# Substitutions in a nanobody against a Pseudoalteromonas carrier domain

The target was a carrier domain-containing protein from Pseudoalteromonas luteoviolacea, possibly a single domain of it. The site was a largely helical surface where hydrophobic side chains lay among acidic ones.

Target sequence: MKDIEQTVLALCQEILNLESVSLQDDFFDIGGDSLSAIKLLSRTDALYGEDALTADALFEDGRLGAVAEFITQNQTATA

Starting nanobody: QVQLVESGGGLVQAGGSLRLSCAASGFPSSVFFTAWYRQAPGKEREWVAAISIGRGRTKYADSVKGRFTISRDNAKNTVYLQMNSLKPEDTAVYYCYVFAGNGYWGQGTQVTVSA

A model of the two together, with the target as the first chain:
């Protein structure tokens, strides 16, 4: 199951108020900005732990699939 | 205490260039990024560009791509916005925004581009 991918898509739809997004979309190309990036980082911190997604990573590669991959690689084991 | 001082605004003819500066002081060592926003009279504040402080990754709004360049001075807490090929629609108050755990806004600097 691609839980993190689906969550990232849903968060971006909500934060950017879009009907649909895809894993190939870049967050900043589909309407993201610095303030919405803060909202995304706050949501991913809450769901996956502090620094699960970082500003450096998001600015380096804003494709939603790459964002989900970054979070997946940073996720620690659940307690 | 955190202070943000924008400068470099002014009046310029269409096609001209300006360089804005955002000098930051008193911020914690964990600054994450700096951004520029702008607001024209009667319009909502609009994002322009951002640069991450760690690795200096940049992002731009589509309306300014290819014309504006955000950069950082290596030794200073200063971020620049180089604005080339200016258009009358770029007329706005430009605000520096710093995110370092909290968000901090500068007072703004006026940019006016005459036809």
């Amino acid at each position: 199951m691609k839980d993190i991918e689906q969550t990232v898509l849903a968060l971006c739809q909500e934060i950017l108020n879009l009907e649909s997004v895809s894993l190939q979309d870049d967050f900043f190309d589909i309407g993201g900005d610095s303030l919405s990036a803060i909202k995304l980082l706050s949501r991913t911190d809450a769901l996956y732990g502090e620094d699960a997604l970082t500003a450096d990573a998001l600015f380096e590669d804003g494709r939603l699939g790459a964002v989900a991959e970054f979070i997946t690689q940073n996720q620690t084991a659940t307690a | 205490q955190v202070q943000l001082v924008e400068s470099g605004g002014g009046l310029v003819q269409a096609g001209g260039s300006l360089r804005l500066s955002c000098a930051a002081s008193g911020f914690p060592s964990s600054v994450f990024f700096t951004a520029w926003y702008r607001q024209a009279p009667g319009k909502e504040r609009e994002w322009v560009a951002a640069i991450s402080i760690g690795r200096g990754r940049t992002k731009y709004a589509d309306s300014v791509k290819g014309r504006f360049t955000i950069s950082r001075d290596n030794a200073k807490n200063t971020v620049y916005l180089q604005m080339n090929s200016l258009k009358p629609e770029d007329t706005a108050v430009y605000y520096c925004y710093v995110f370092a755990g909290n968000g901090y806004w500068g007072q703004g600097t006026q940019v006016t581009v005459s036809a």

Nothing was tested at the bench: all structures and effects on binding were computed. Residues are numbered sequentially along each chain, not by an antibody scheme. Every substitution was in the nanobody and was judged against the parent, the best design up to that point.

At the start, nanobody framework residues Y37 and W47 met target F28, D33, S34 and L35. CDR2 lay over target D56, F59 and E60, while CDR3 covered target L35 and I38.

Design 1. R57T replaced a CDR2 arginine that lay against target F59 and E60 and formed a salt bridge with E60. Predicted affinity was about unchanged, and the parent stayed. Threonine lost the bridge but still touched both residues, suggesting that this exposed charge pair contributed little.

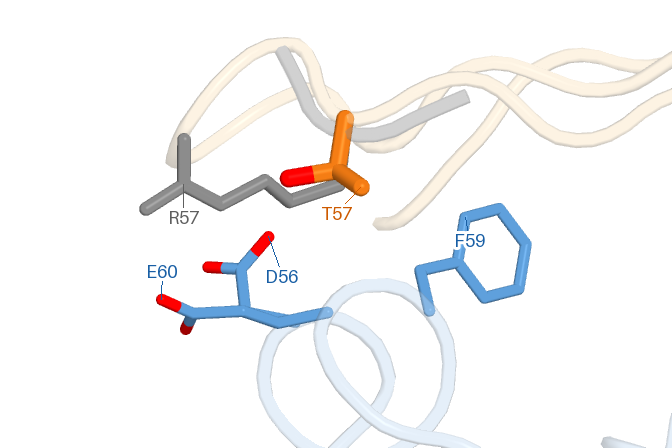
R57T beside target D56, F59 and E60, with the old side chain gray, the new one orange and target residues blue. Here and below, any dashes link polar atoms that lie close in one sampled model; a bond that most other predictions lack is treated as absent in the text.

Design 2. S52K/K59T/Y97K altered CDR2 and CDR3. S52 had hydrogen-bonded to target D56 and touched F59, K59 had paired with target D26 and rested on F28 and F59, and Y97 had covered target L35 and I38. The model rated this design less likely to bind, and it was dropped. It could not be placed reliably. Lysine at 97 may have suited its hydrophobic neighbours poorly, but the three effects were inseparable.

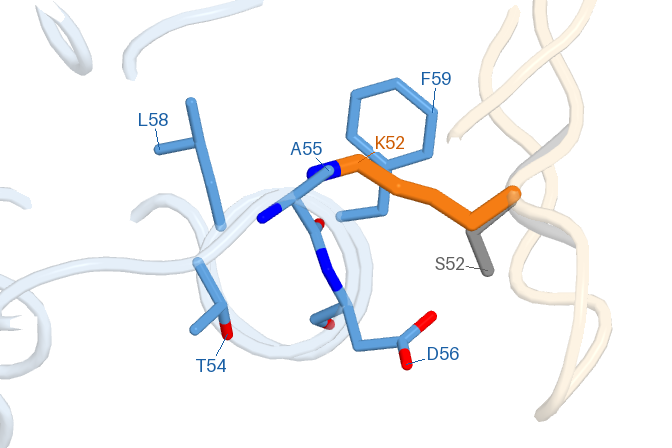
S52K, overlaid on the parent's pose, with target T54, A55, D56, L58 and F59.

Design 3. S52T/R55Y/R57T changed three CDR2 residues. S52 and the R55 backbone had hydrogen-bonded to target D56, and both arginines had bridged to target E60. Predicted affinity rose, making this the parent. The bridges went, but the hydrogen bonds survived and T57 added another to D56. T52 also reached target A55, and Y55 leaned on D56. A closer fit around that aspartate was a plausible cause. Since R57T alone had been neutral, the gain probably needed at least one of the other substitutions.

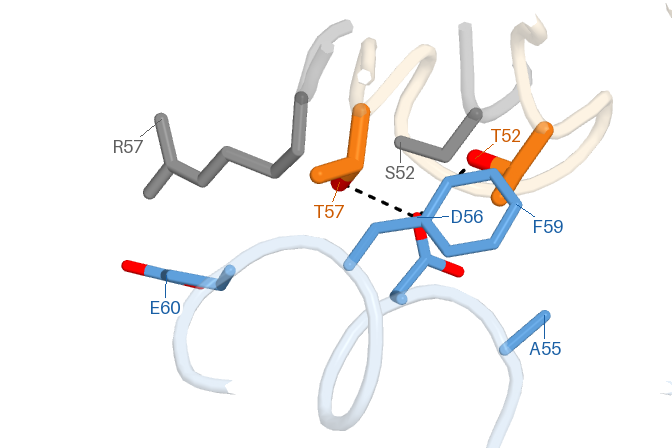
S52T and R57T with target A55, D56, F59 and E60.

Design 4. In G54Y/T57D/K59T, G54 had only grazed target D56, T57 had hydrogen-bonded to it and touched target F59 and E60, and K59 had rested on target F28 and F59. Predicted affinity fell sharply, and the parent was kept. No dependable pose emerged. An aspartate beside target D56 and E60 would be expected to repel them, though the other substitutions may have contributed.

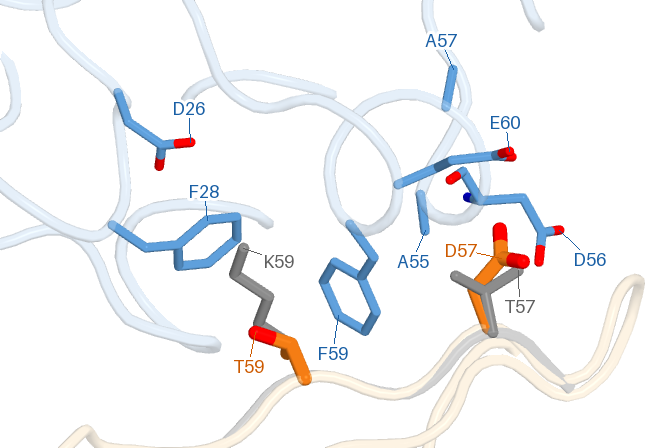
T57D and K59T, overlaid on the parent's pose, with target D26, F28, A55, D56, A57, F59 and E60.

Design 5. F33M/T52I/F99P touched all three CDRs. F33 had contacted target S34 and I38, T52 had sat against target A55, D56 and F59, and F99 had covered target I38. By the model, binding became far less likely, so none was retained. The binding mode was uncertain. Isoleucine lacks the hydroxyl suited to D56, and proline both removes an aromatic ring and constrains the backbone; either could have mattered.

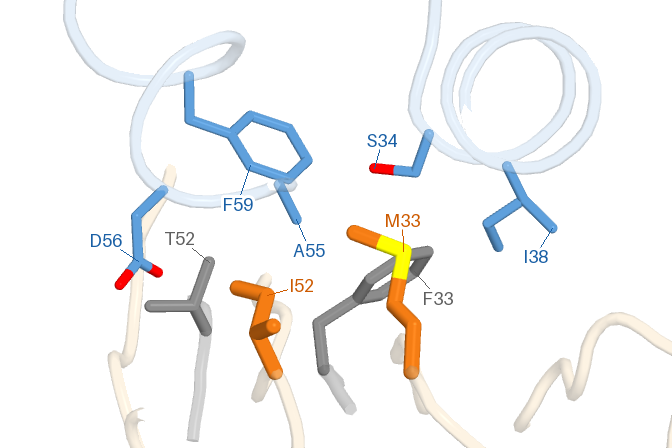
T52I and F33M with target S34, I38, A55, D56 and F59.

Design 6. G54S/Y55N/K59P replaced the CDR2 glycine and tyrosine beside target D56 and the lysine lying on target F28 and F59. The design was discarded with much lower predicted affinity. The model settled on no clear pose. Proline might have distorted the strand at 59, but it was not tested alone.

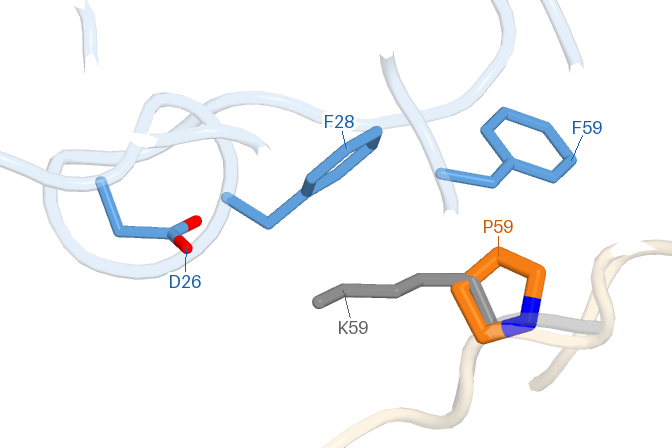
K59P, overlaid on the parent's pose, with target D26, F28 and F59.

Design 7. F33M was tried by itself, at the CDR1 position touching target S34 and I38. Predicted affinity hardly moved, and the parent stood. Methionine kept S34 and traded I38 for target F59, apparently an even exchange of hydrophobic contact. This pointed to T52I or F99P as the likelier trouble in design 5.

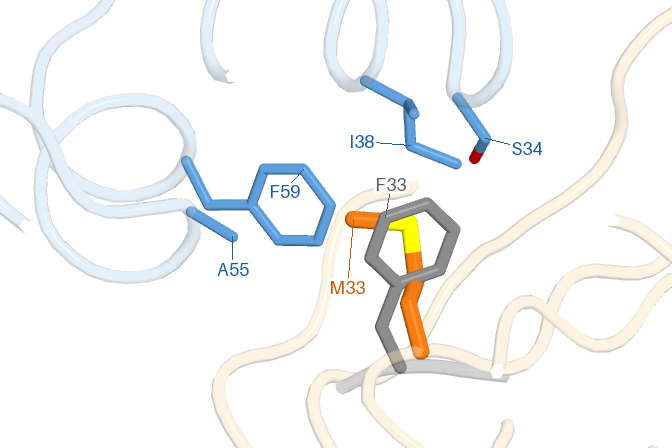
F33M with target S34, I38, A55 and F59.

Design 8. F33V put a short, branched side chain in place of the same ring against target S34 and I38. Binding was less likely, by the model, and the substitution was set aside. No trustworthy pose was found. Valine may have been too short to fill the space in this parent.

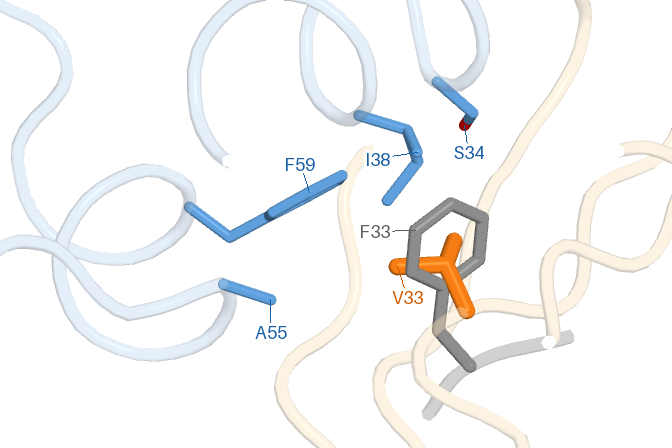
F33V with target S34, I38, A55 and F59.

Design 9. Y97R exchanged the CDR3 tyrosine that covered target L35 and I38. A large drop in predicted affinity left the parent in place. The complex could not be modelled with confidence. As with lysine in design 2, a flexible, charged side chain was probably a poor replacement for a ring on these aliphatic residues.

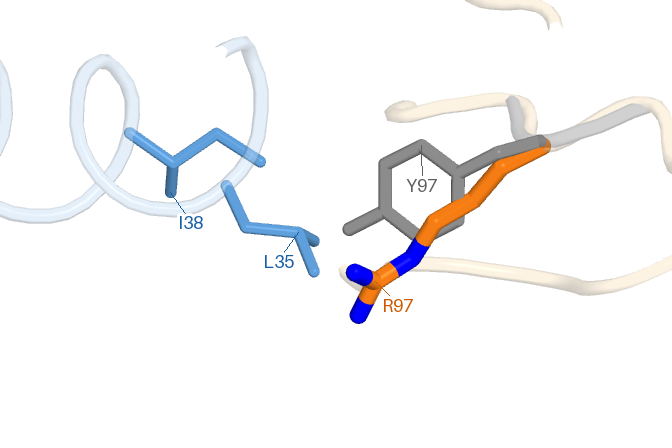
Y97R, overlaid on the parent's pose, with target L35 and I38.

Design 10. I51Y enlarged a CDR2 residue that only brushed target F59. The model judged it much less likely to bind, and it was not kept. Its placement was unreliable, and the parent's slight contact did not explain the loss. This position usually points into a nanobody's core, so tyrosine may have disturbed the support for CDR2.

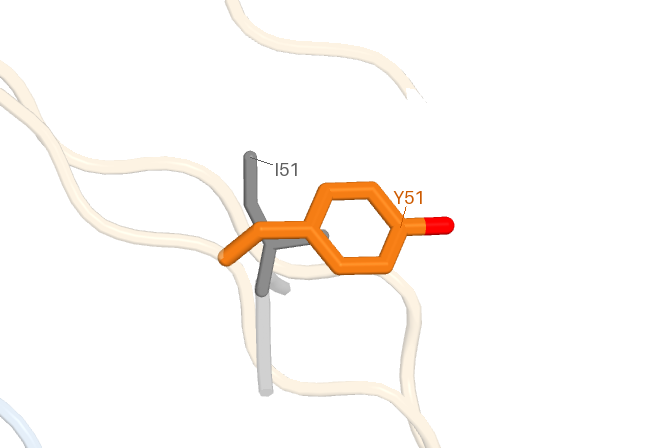
I51Y, with no target residue close enough to be drawn.

Design 11. V31K/G54R added positive charge to CDR1 and CDR2. V31 had made no consistent target contact, and G54 had grazed target D56. Predicted affinity was higher, and this became the parent. K31 just reached target E50, R54 had no regular partner, and the Y55 backbone lost its hydrogen bond to target D56. Direct contacts explained little; longer-range attraction to the acidic surface was a possible cause.

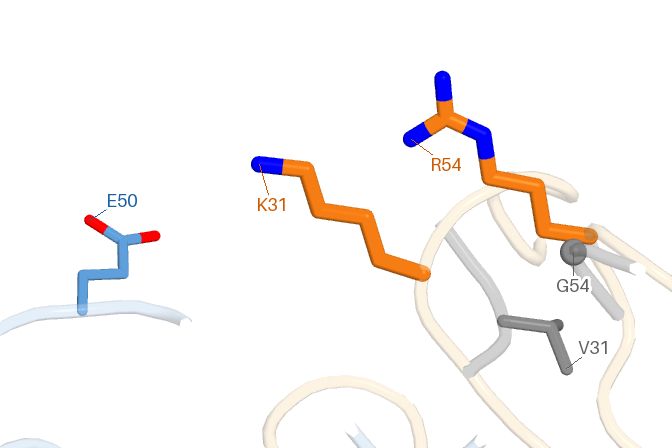
V31K and G54R near target E50, with the old binder overlaid on the new pose.

Design 12. F33V/Y55R came next. In this parent F33 touched target S34, I38, A55 and F59, while Y55 leaned on target D56. The design was about as likely to bind, by the model, and did not displace the parent. V33 retained only F59, whereas R55 stayed against D56 and bridged to target E60. The bridge may have offset lost packing, or the new parent may have tolerated valine better than that of design 8.

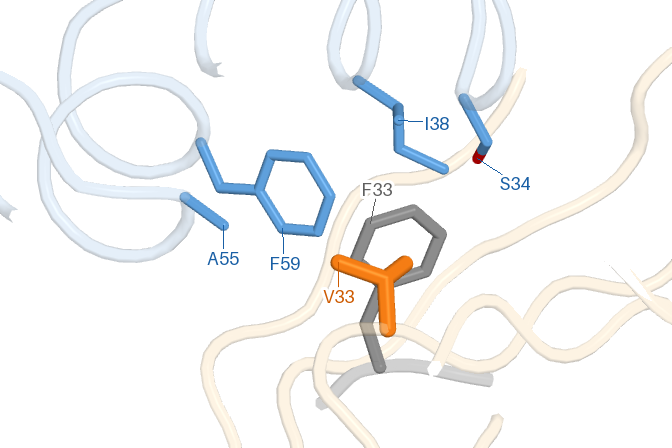
F33V with target S34, I38, A55 and F59.

Design 13. K59M/F99P replaced the lysine on target F28 and F59 and the phenylalanine on target I38. Predicted affinity was far lower, and both were abandoned. No convincing pose remained. F99P, shared with design 5, was a suspect, but every design altering K59 had also fared poorly, and neither position was isolated.

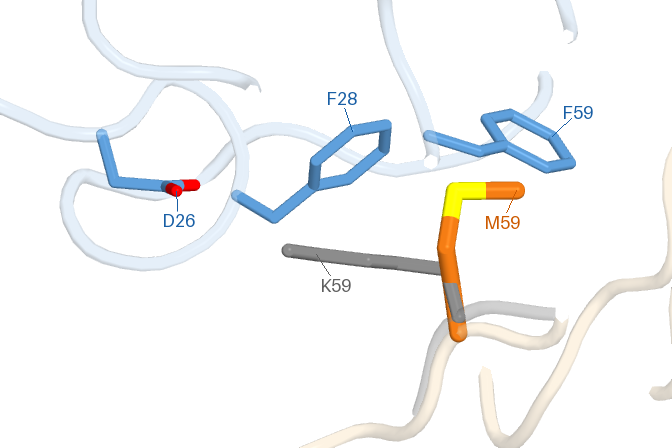
K59M, overlaid on the parent's pose, with target D26, F28 and F59.

Design 14. I51E introduced an acid where isoleucine made marginal contact with target F59. The modelled chance of binding dropped steeply, so the parent remained. The pose was again uncertain. With both tyrosine and glutamate poorly tolerated, I51 seemed to have a structural role, probably as a snugly buried hydrophobic residue.

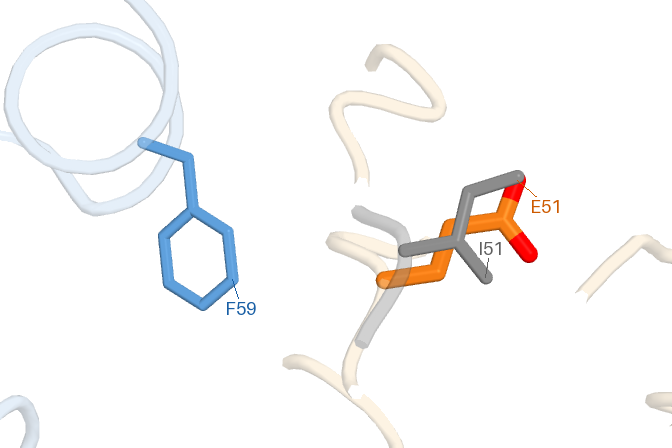
I51E with target F59.

Design 15. F33M was repeated on the current parent, where F33 touched target S34, I38, A55 and F59. Predicted affinity increased, and methionine was carried forward. It gave up A55 but held S34, I38 and F59 together, which it had not done in design 7. Its flexible chain may have fitted this pose better than a rigid ring, so its value appeared to depend on the surrounding sequence.

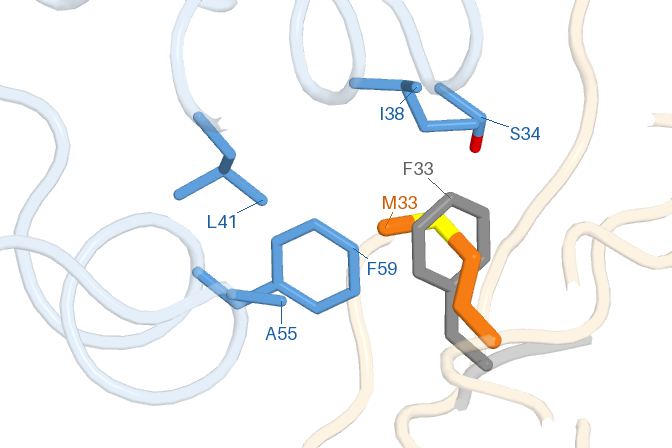
F33M with target S34, I38, L41, A55 and F59.

Design 16. M33Q/R54Y/F99W replaced the methionine against target S34, I38 and F59, an arginine without a regular partner, and the phenylalanine on target I38. The model made binding much less likely, and the parent was retained. No pose could be trusted. A polar amide at 33, lost charge at 54 or extra bulk at 99 could each have been responsible.

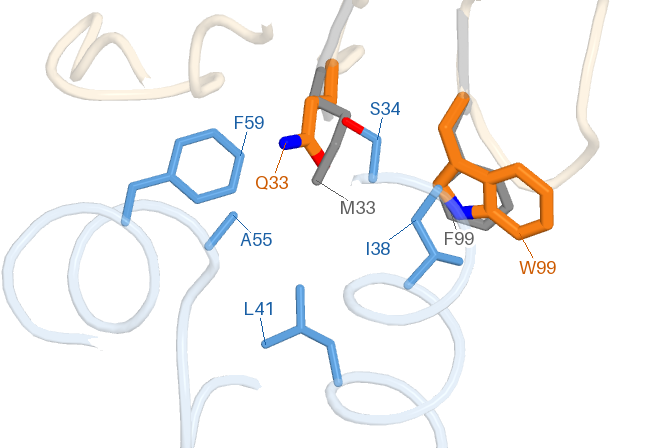
M33Q and F99W, overlaid on the parent's pose, with target S34, I38, L41, A55 and F59.

Design 17. P28T/F32Y changed two CDR1 residues, neither in consistent contact with the target. Predicted affinity went up, and both were kept. The new residues also stayed clear of the target, but R54 gained a salt bridge with target D51, and K59 a hydrogen bond to the backbone of target F59. The effect was probably indirect, perhaps through a shift in loop shape, and could not be assigned to either substitution.

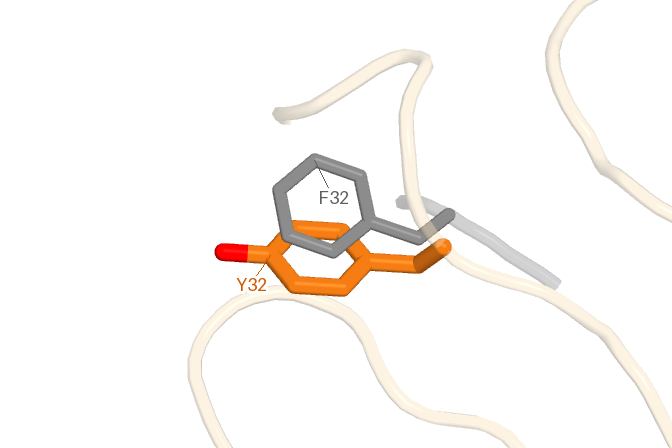
F32Y, with no target residue close enough to be drawn.

Design 17 was the best overall, with a confidently modelled interface and far higher predicted affinity than the start. It carried P28T/V31K/F32Y/F33M/S52T/G54R/R55Y/R57T.

Final nanobody: QVQLVESGGGLVQAGGSLRLSCAASGFTSSKYMTAWYRQAPGKEREWVAAITIRYGTTKYADSVKGRFTISRDNAKNTVYLQMNSLKPEDTAVYYCYVFAGNGYWGQGTQVTVSA

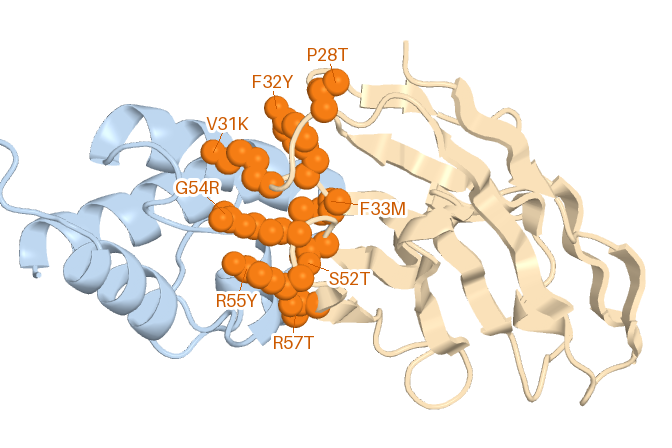
The final complex, with the target pale blue, the binder pale orange and side chains that differ from the start as orange spheres.

The predictions favored hydrophobic cover for target F28, L35, I38 and F59. Nanobody Y97 and F99 supplied rings against I38, M33 spanned I38 and F59, and the long K59 side chain lay across F28 and F59. Nanobody Y37, W47, A50 and W105 completed this surface, with Y37 and W47 also hydrogen-bonding in the target D33–L35 stretch, although these four were never varied.

Around target D56, the model favored small hydroxyl-bearing residues at nanobody 52 and 57, while salt bridges to target E60 proved dispensable. Positive charge suited another part of the rim: in the final design, nanobody K31 paired with target D45 and E50, and R54 with target D51. Nanobody D62 remained near the like-charged target D29, an untested mismatch.

The predictions argued most clearly against arginine at nanobody 97 and against tyrosine or glutamate in place of I51. Valine at 33 was unfavorable in one setting. Acid at 57, proline at 99 and replacement of K59 also looked worth avoiding, though that evidence came only from combined substitutions.